Student: Which surface does this nanobody cover on its target, a GIY-YIG domain-containing protein from Maribacter? Here are the sequences.

Target: MNLTEELRHSIIERLQLTEKLAKKTNLELSDKEFLIERKELQQENSKKLESRIKSSFNNSEDGIVYTIELLDCNQYQEVKKHFENAKKEKKDGRKYSKVNTENIACKYLYVGSSKGKNLATRMRSHFGLGGKSVYSMHLFYSFPKDVDCKFKISLYKVDMPNQEKNPINLLELYEQELWNQCKPMFGKQSGLL

Starting nanobody: QVQLQESGGGLVQAGGSLKLSCTASGLVSTIANMGWFRQIARKKREFVASISSVAGRTNYLDSVKGRFIISRDDAKNTLYLQMNSLKPEDTAVYYCAATRNLLGPFEVEAYRYWGQGTQVTVSS

Modelled complex:
Amino acid sequence: MNLTEELRHSIIERLQLTEKLAKKTNLELSDKEFLIERKELQQENSKKLESRIKSSFNNSEDGIVYTIELLDCNQYQEVKKHFENAKKEKKDGRKYSKVNTENIACKYLYVGSSKGKNLATRMRSHFGLGGKSVYSMHLFYSFPKDVDCKFKISLYKVDMPNQEKNPINLLELYEQELWNQCKPMFGKQSGLL
Amino acid sequence: QVQLQESGGGLVQAGGSLKLSCTASGLVSTIANMGWFRQIARKKREFVASISSVAGRTNYLDSVKGRFIISRDDAKNTLYLQMNSLKPEDTAVYYCAATRNLLGPFEVEAYRYWGQGTQVTVSS
Repeated sequence: MNLTEELRHSIIERLQLTEKLAKKTNLELSDKEFLIERKELQQENSKKLESRIKSSFNNSEDGIVYTIELLDCNQYQEVKKHFENAKKEKKDGRKYSKVNTENIACKYLYVGSSKGKNLATRMRSHFGLGGKSVYSMHLFYSFPKDVDCKFKISLYKVDMPNQEKNPINLLELYEQELWNQCKPMFGKQSGLL
Repeated sequence: QVQLQESGGGLVQAGGSLKLSCTASGLVSTIANMGWFRQIARKKREFVASISSVAGRTNYLDSVKGRFIISRDDAKNTLYLQMNSLKPEDTAVYYCAATRNLLGPFEVEAYRYWGQGTQVTVSS
């Protein structure tokens, strides 16, 4: 068997193993609903919100895929345009997530993944309570003042058997597919450049 | 911790329409998928339709596609199945089901919570 056939066989074996793992994988929605109200994104409330974020998210090695969506409003185009302006102006010197111009403005702001232990830090960044140089939404600075929404964070625990020998990153694949279904306004689709 | 109650079953003529309802109570915020399954006498429960909490994505059994419409009213925690152009082979007990698992919306094993079922009979 020549080198080209050996390469093909190796790729097929990796795909077959990945298929077996995927058939045994579940995405379990957390029983904890996490809501942030627009009024919490104010200077006087920032330390209370930061403390609530730090105490609310799982500190584990679990893989989590998450969504951030708007509730109780429908001003999606205004939200998208305001974010675009904040990014263009580099508001507060921050690095803002990609604006997905290919997606129609909708309730989904962002789709991402994280280990549970990093989730609080990632959420702080998304809400503008973290460092300036991390690419995120920085919603404290990028969300319009006159849109009164709630932010709903949904967490899906990726429950896989024996993850030590995962030949293809299944967490990333599930994030990619969730991104495709939600078509979020912000954030690159993970893993495919 | 999720309770499901179906209603709206009954007897209908072939070609007719019927709308099933399923009200969810309890820990409804944990539901990632809801669906309708049906059981024709002495056969396994088969998937009919599902709707996801993510983007409202729907899936249908091929034989009902275009005739049945699944929908959800989140304010009422109620799942619906509008059944049009009914055929005698649609006669079954229809079950509402729910799960926290976002994956596997076609499979009975993916659903943890089940209603008691409602009979739909389509006469020729």

Tutor: It covers the target's N26 to L29 strand, the following loop, Y108, Y156, and a helix bearing Y174, L178 and Q181. Numbering is sequential along each chain, not an antibody scheme. All structures and binding effects here are computed, not measured.

Student: The first candidate changes the binder's T to Q at position 30, S to D at position 53 and L to F at position 102. T30 rests on target D31, S53 grazes Y108 and Y156, and L102 lies against L27 and Y156. Is it predicted to bind less well than the baseline, our best design so far?

Tutor: Yes, much weaker binding is predicted. No reliable binding arrangement emerges, and the blame can't be divided among the substitutions.

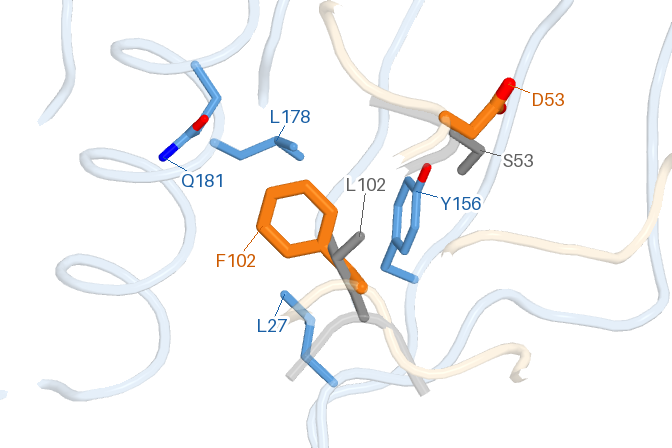
L to F at position 102 and S to D at position 53 near target L27, Y156 and L178, with old side chains gray, new ones orange and target residues blue. Here and below, any dashes link polar atoms that lie close in one sampled model; the text follows the consensus of the predictions, so the two can differ.

Student: Take S to E at position 53, A to F at position 55 and N to D at position 101. A55 has a backbone hydrogen bond with target Y108, while N101 hydrogen-bonds to N26 and L27's backbone. Keep or drop?

Tutor: Drop it; predicted binding suffers badly, and the placement becomes uncertain. Two added negative charges or the bulky ring could be responsible.

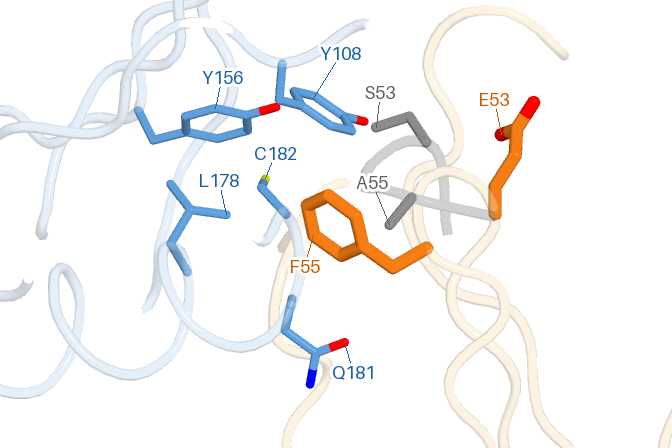
A to F at position 55 and S to E at position 53 near target Y108, Y156 and L178.

Student: Consider V to W at position 54, N to Y at position 101 and L to Y at position 103. V54 touches target L178, and L103 touches N26, L27 and Y174. Does this help or hurt?

Tutor: It hurts greatly in the prediction, leaving no dependable fit. Three aromatic side chains together may crowd the interface.

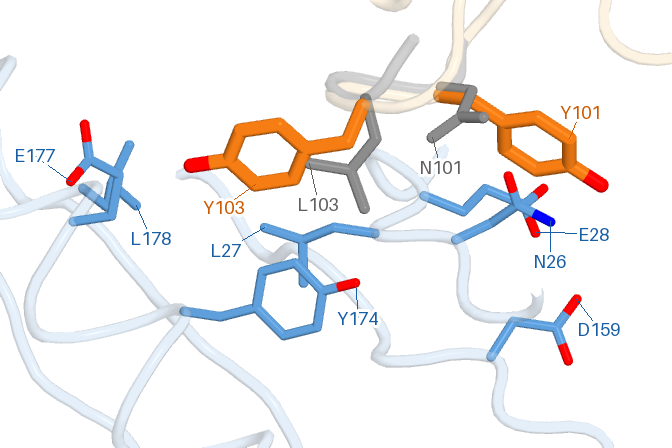
L to Y at position 103 and N to Y at position 101 near target N26, L27 and Y174.

Student: V28, in the binder's CDR1, has no consistent target contact. With V to T at position 28, is the candidate predicted to bind more tightly?

Tutor: No, about as tightly, by prediction. Threonine is similar in size and makes no lasting contact either. The baseline stays.

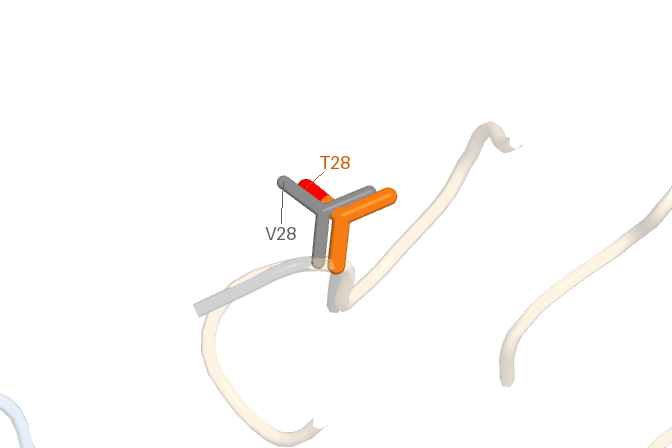
V to T at position 28, with no target residue close enough to draw.

Student: Besides touching target L27 and Y156, L102 pairs backbone to backbone with L27. Is L to I at position 102 expected to make a weaker binder?

Tutor: Yes, a far weaker one is predicted, with no trustworthy pose. Isoleucine is equally greasy but branches closer to the backbone, so shape probably matters here.

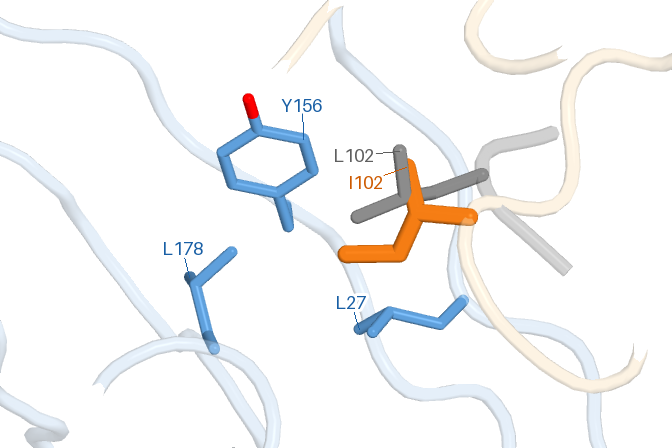
L to I at position 102 near target L27, Y156 and L178.

Student: N101 lies against target N26 as well as hydrogen-bonding to it. Does N to S at position 101 weaken or strengthen modelled binding?

Tutor: It sharply weakens computed binding, and no clear complex forms. Serine is still polar, but perhaps too short to cover N26.

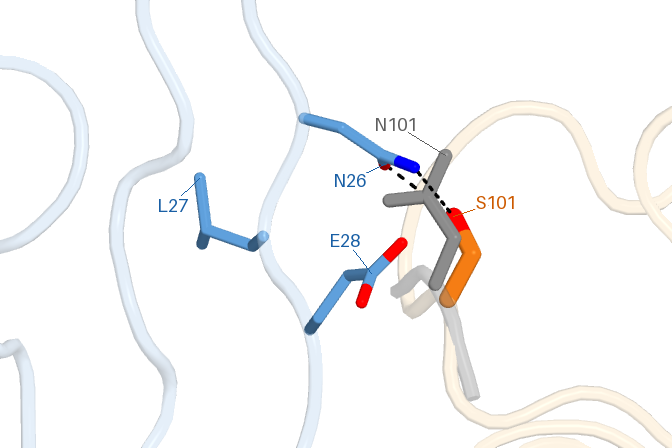
N to S at position 101 near target N26, L27 and E28.

Student: I31 only brushes target L29. With I to F at position 31, is weaker binding expected?

Tutor: No, better binding is expected, and this becomes the baseline. F31 also just brushes L29, but binder S29 and S53 gain hydrogen bonds to target E33 and Y156, respectively. Binder R100 now touches D31, though it loses a hydrogen bond to L29's backbone. The ring may act indirectly, by settling the binder's loops.

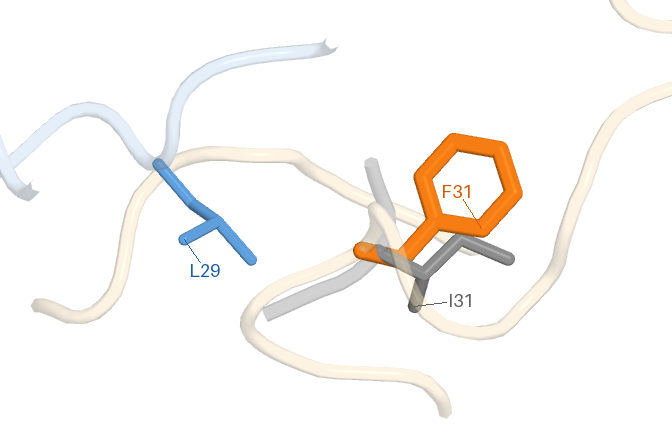
I to F at position 31 beside target L29.

Student: A32 sits against target L29. Would you keep or drop A to V at position 32?

Tutor: Drop it; modelled binding suffers severely. V32 reaches target Y156 as well as L29, but binder S29 loses its hydrogen bond to E33, and S53 loses those to Y108 and Y156. The extra bulk probably pushes its neighbours out of position.

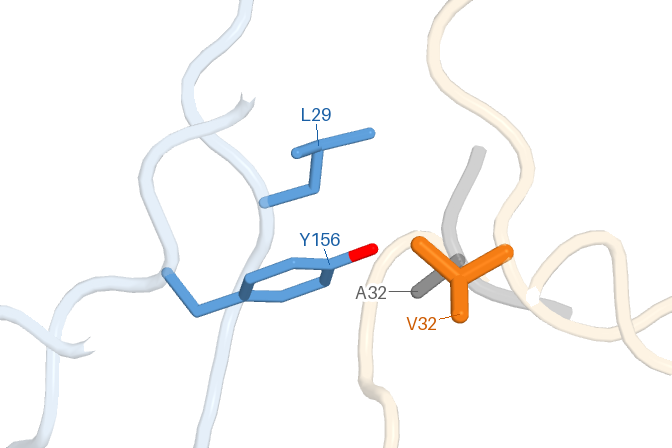
A to V at position 32 near target L29 and Y156.

Student: What about F to Y at position 31, at the edge of target L29, with V to A at position 54, which touches L178? Help or hurt?

Tutor: The pair is predicted to hurt considerably, with no convincing arrangement. Alanine may fall short of L178, or the added hydroxyl may disturb CDR1.

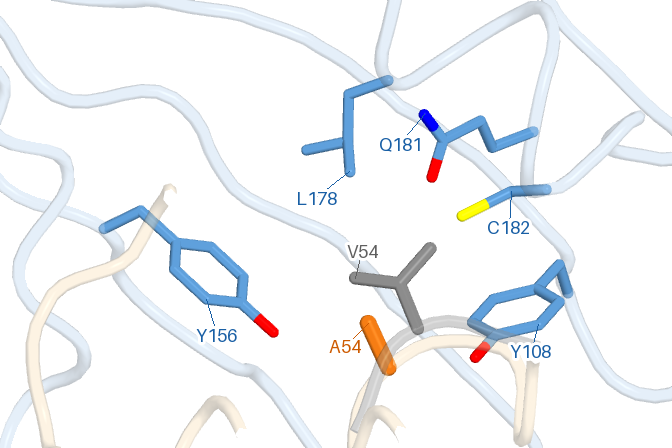
V to A at position 54, laid onto the baseline's pose, near target Y108, Y156 and L178.

Student: T30 and R100 both touch target D31, and R100 pairs its backbone with L29. With T to H at position 30 and R to D at position 100, is the candidate predicted to bind more tightly?

Tutor: No, far less tightly in the model, which finds no secure placement. Aspartate near the target's acidic E28 and D31 plausibly causes repulsion, though histidine may contribute.

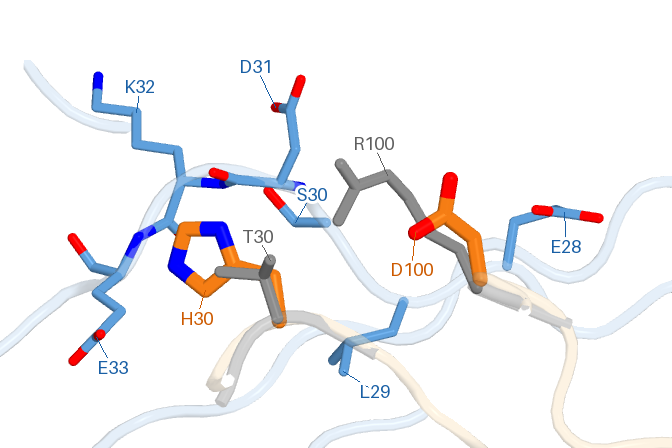
T to H at position 30 and R to D at position 100, laid onto the baseline's pose, near target E28, L29 and D31.

Student: S53 hydrogen-bonds to target Y108 and Y156, and N101 to N26 and L27. Is S to N at position 53 with N to L at position 101 expected to make a weaker binder?

Tutor: No, a stronger one is predicted, and both carry forward. N53 keeps the Y156 bond. L101 gives up asparagine's hydrogen bonds but lies against N26 and E28, while binder L102 and L103 gain backbone hydrogen bonds with N26. Covering the strand may matter more than polarity at 101, although neither substitution appears alone.

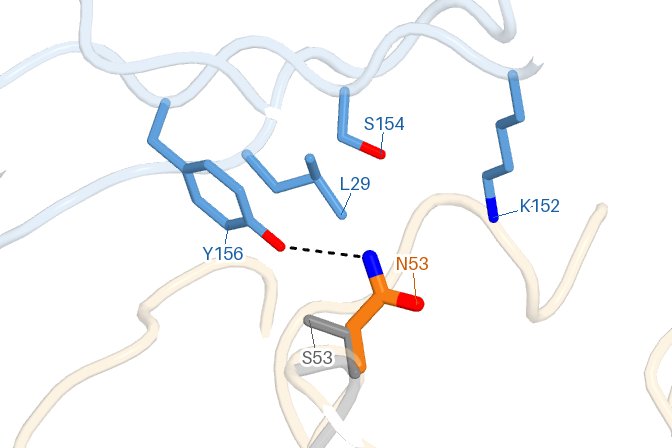
S to N at position 53 near target L29, K152, S154 and Y156.

Student: Now V to L at position 54, L to R at position 102 and L to M at position 103. The old residues cover target L178, L27, Y156 and Y174 between them. Does this weaken or strengthen computed binding?

Tutor: It weakens predicted binding drastically, leaving the pose unresolved. Arginine's charge in a greasy spot is one suspect among three.

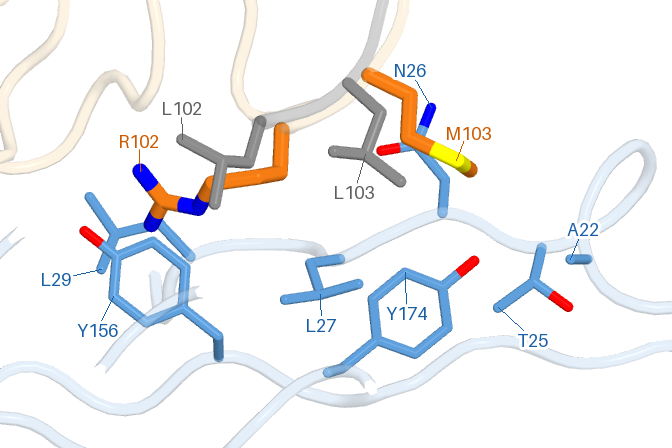
L to M at position 103 and L to R at position 102, laid onto the baseline's pose, near target L27, Y156 and Y174.

Student: Take S to T at position 29, T to N at position 30 and F to M at position 106. S29 hydrogen-bonds to target E33, T30 touches D31, and F106 makes no regular contact. Is weaker binding predicted?

Tutor: No, better binding is predicted, so all three join the baseline. T29 and M106 make no consistent contact, but N30 touches target L29, D31, K32 and E33 and hydrogen-bonds to S30's backbone. Binder V28 reaches D31, and R100 meets E28 and regains its bond to L29's backbone. Asparagine's wider reach is a plausible cause, though it isn't isolated.

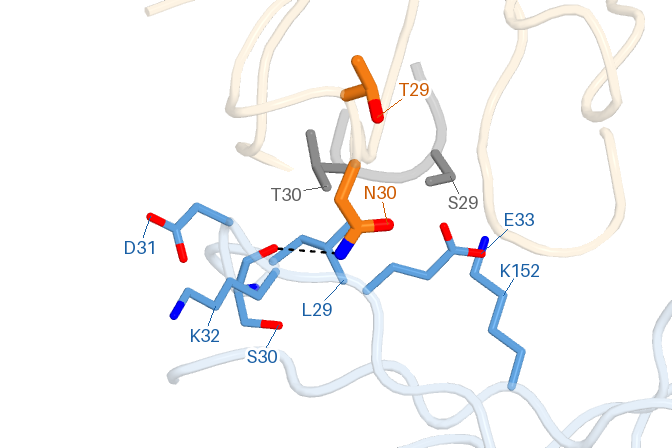
T to N at position 30 and S to T at position 29 near target S30, D31, K32 and E33.

Student: Consider A to K at position 55, L to G at position 101 and L to I at position 103. A55 bonds to target Y108, and the leucines cover N26 to E28 and Y174. Keep or drop?

Tutor: Drop it; expected binding suffers heavily, with no well-defined complex. Glycine would leave the strand uncovered, but the other substitutions could also matter.

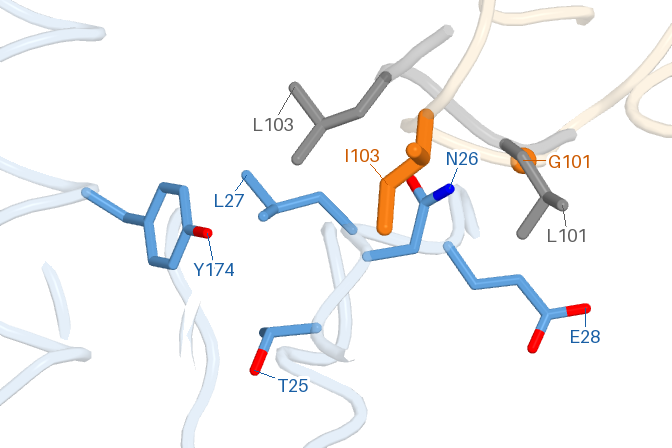
L to I at position 103 and L to G at position 101, laid onto the baseline's pose, near target N26, L27, E28 and Y174.

Student: R100 forms a salt bridge with target E28, touches L29 and D31, and hydrogen-bonds to L29's backbone. Does R to G at position 100 help or hurt?

Tutor: It hurts predicted binding greatly, and no credible pose remains. Glycine removes the charge and the side-chain contacts, and probably loosens the backbone pairing too.

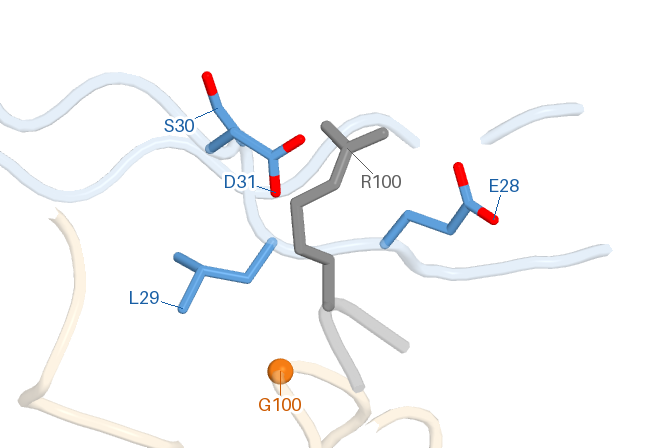
R to G at position 100 near target E28, L29 and D31.

Student: Which design comes out best overall?

Tutor: The one carrying T29, N30, F31, N53, L101 and M106. It has a confidently modelled interface and is predicted to bind far better than the start.

Its sequence: QVQLQESGGGLVQAGGSLKLSCTASGLVTNFANMGWFRQIARKKREFVASISNVAGRTNYLDSVKGRFIISRDDAKNTLYLQMNSLKPEDTAVYYCAATRLLLGPMEVEAYRYWGQGTQVTVSS

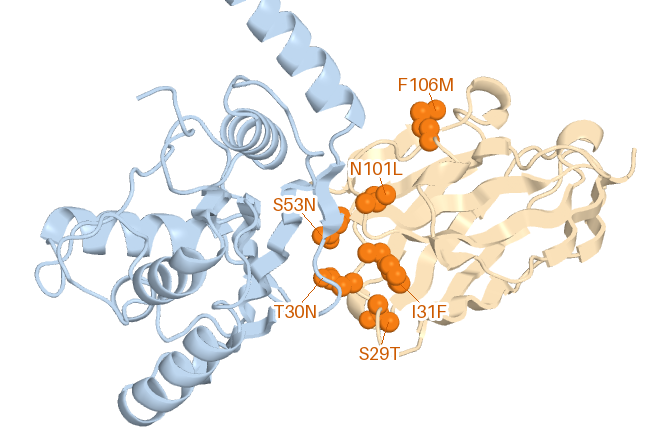
The final complex, with the target pale blue, the binder pale orange and side chains that differ from the start as orange spheres.

Student: So what does this target want from a binder?

Tutor: The predictions favor CDR3 running along the target's N26 to L29 strand, held by backbone hydrogen bonds. They favor arginine at binder position 100 facing acidic E28, which binder R112 also pairs with, and leucines at 101 to 103 covering the strand, Y156 and Y174. In CDR1, they favor phenylalanine at 31 and a small alanine at 32. Asparagines at 30 and 53 suit the target's loop and Y156, while V54, A55 and R57 meet L178, Y108 and Q181, but none of these five is varied alone.

The clearest things to avoid are glycine at 100, serine at 101, isoleucine at 102 and valine at 32. Added negative charge and clustered aromatics also look unfavorable, though only in combinations.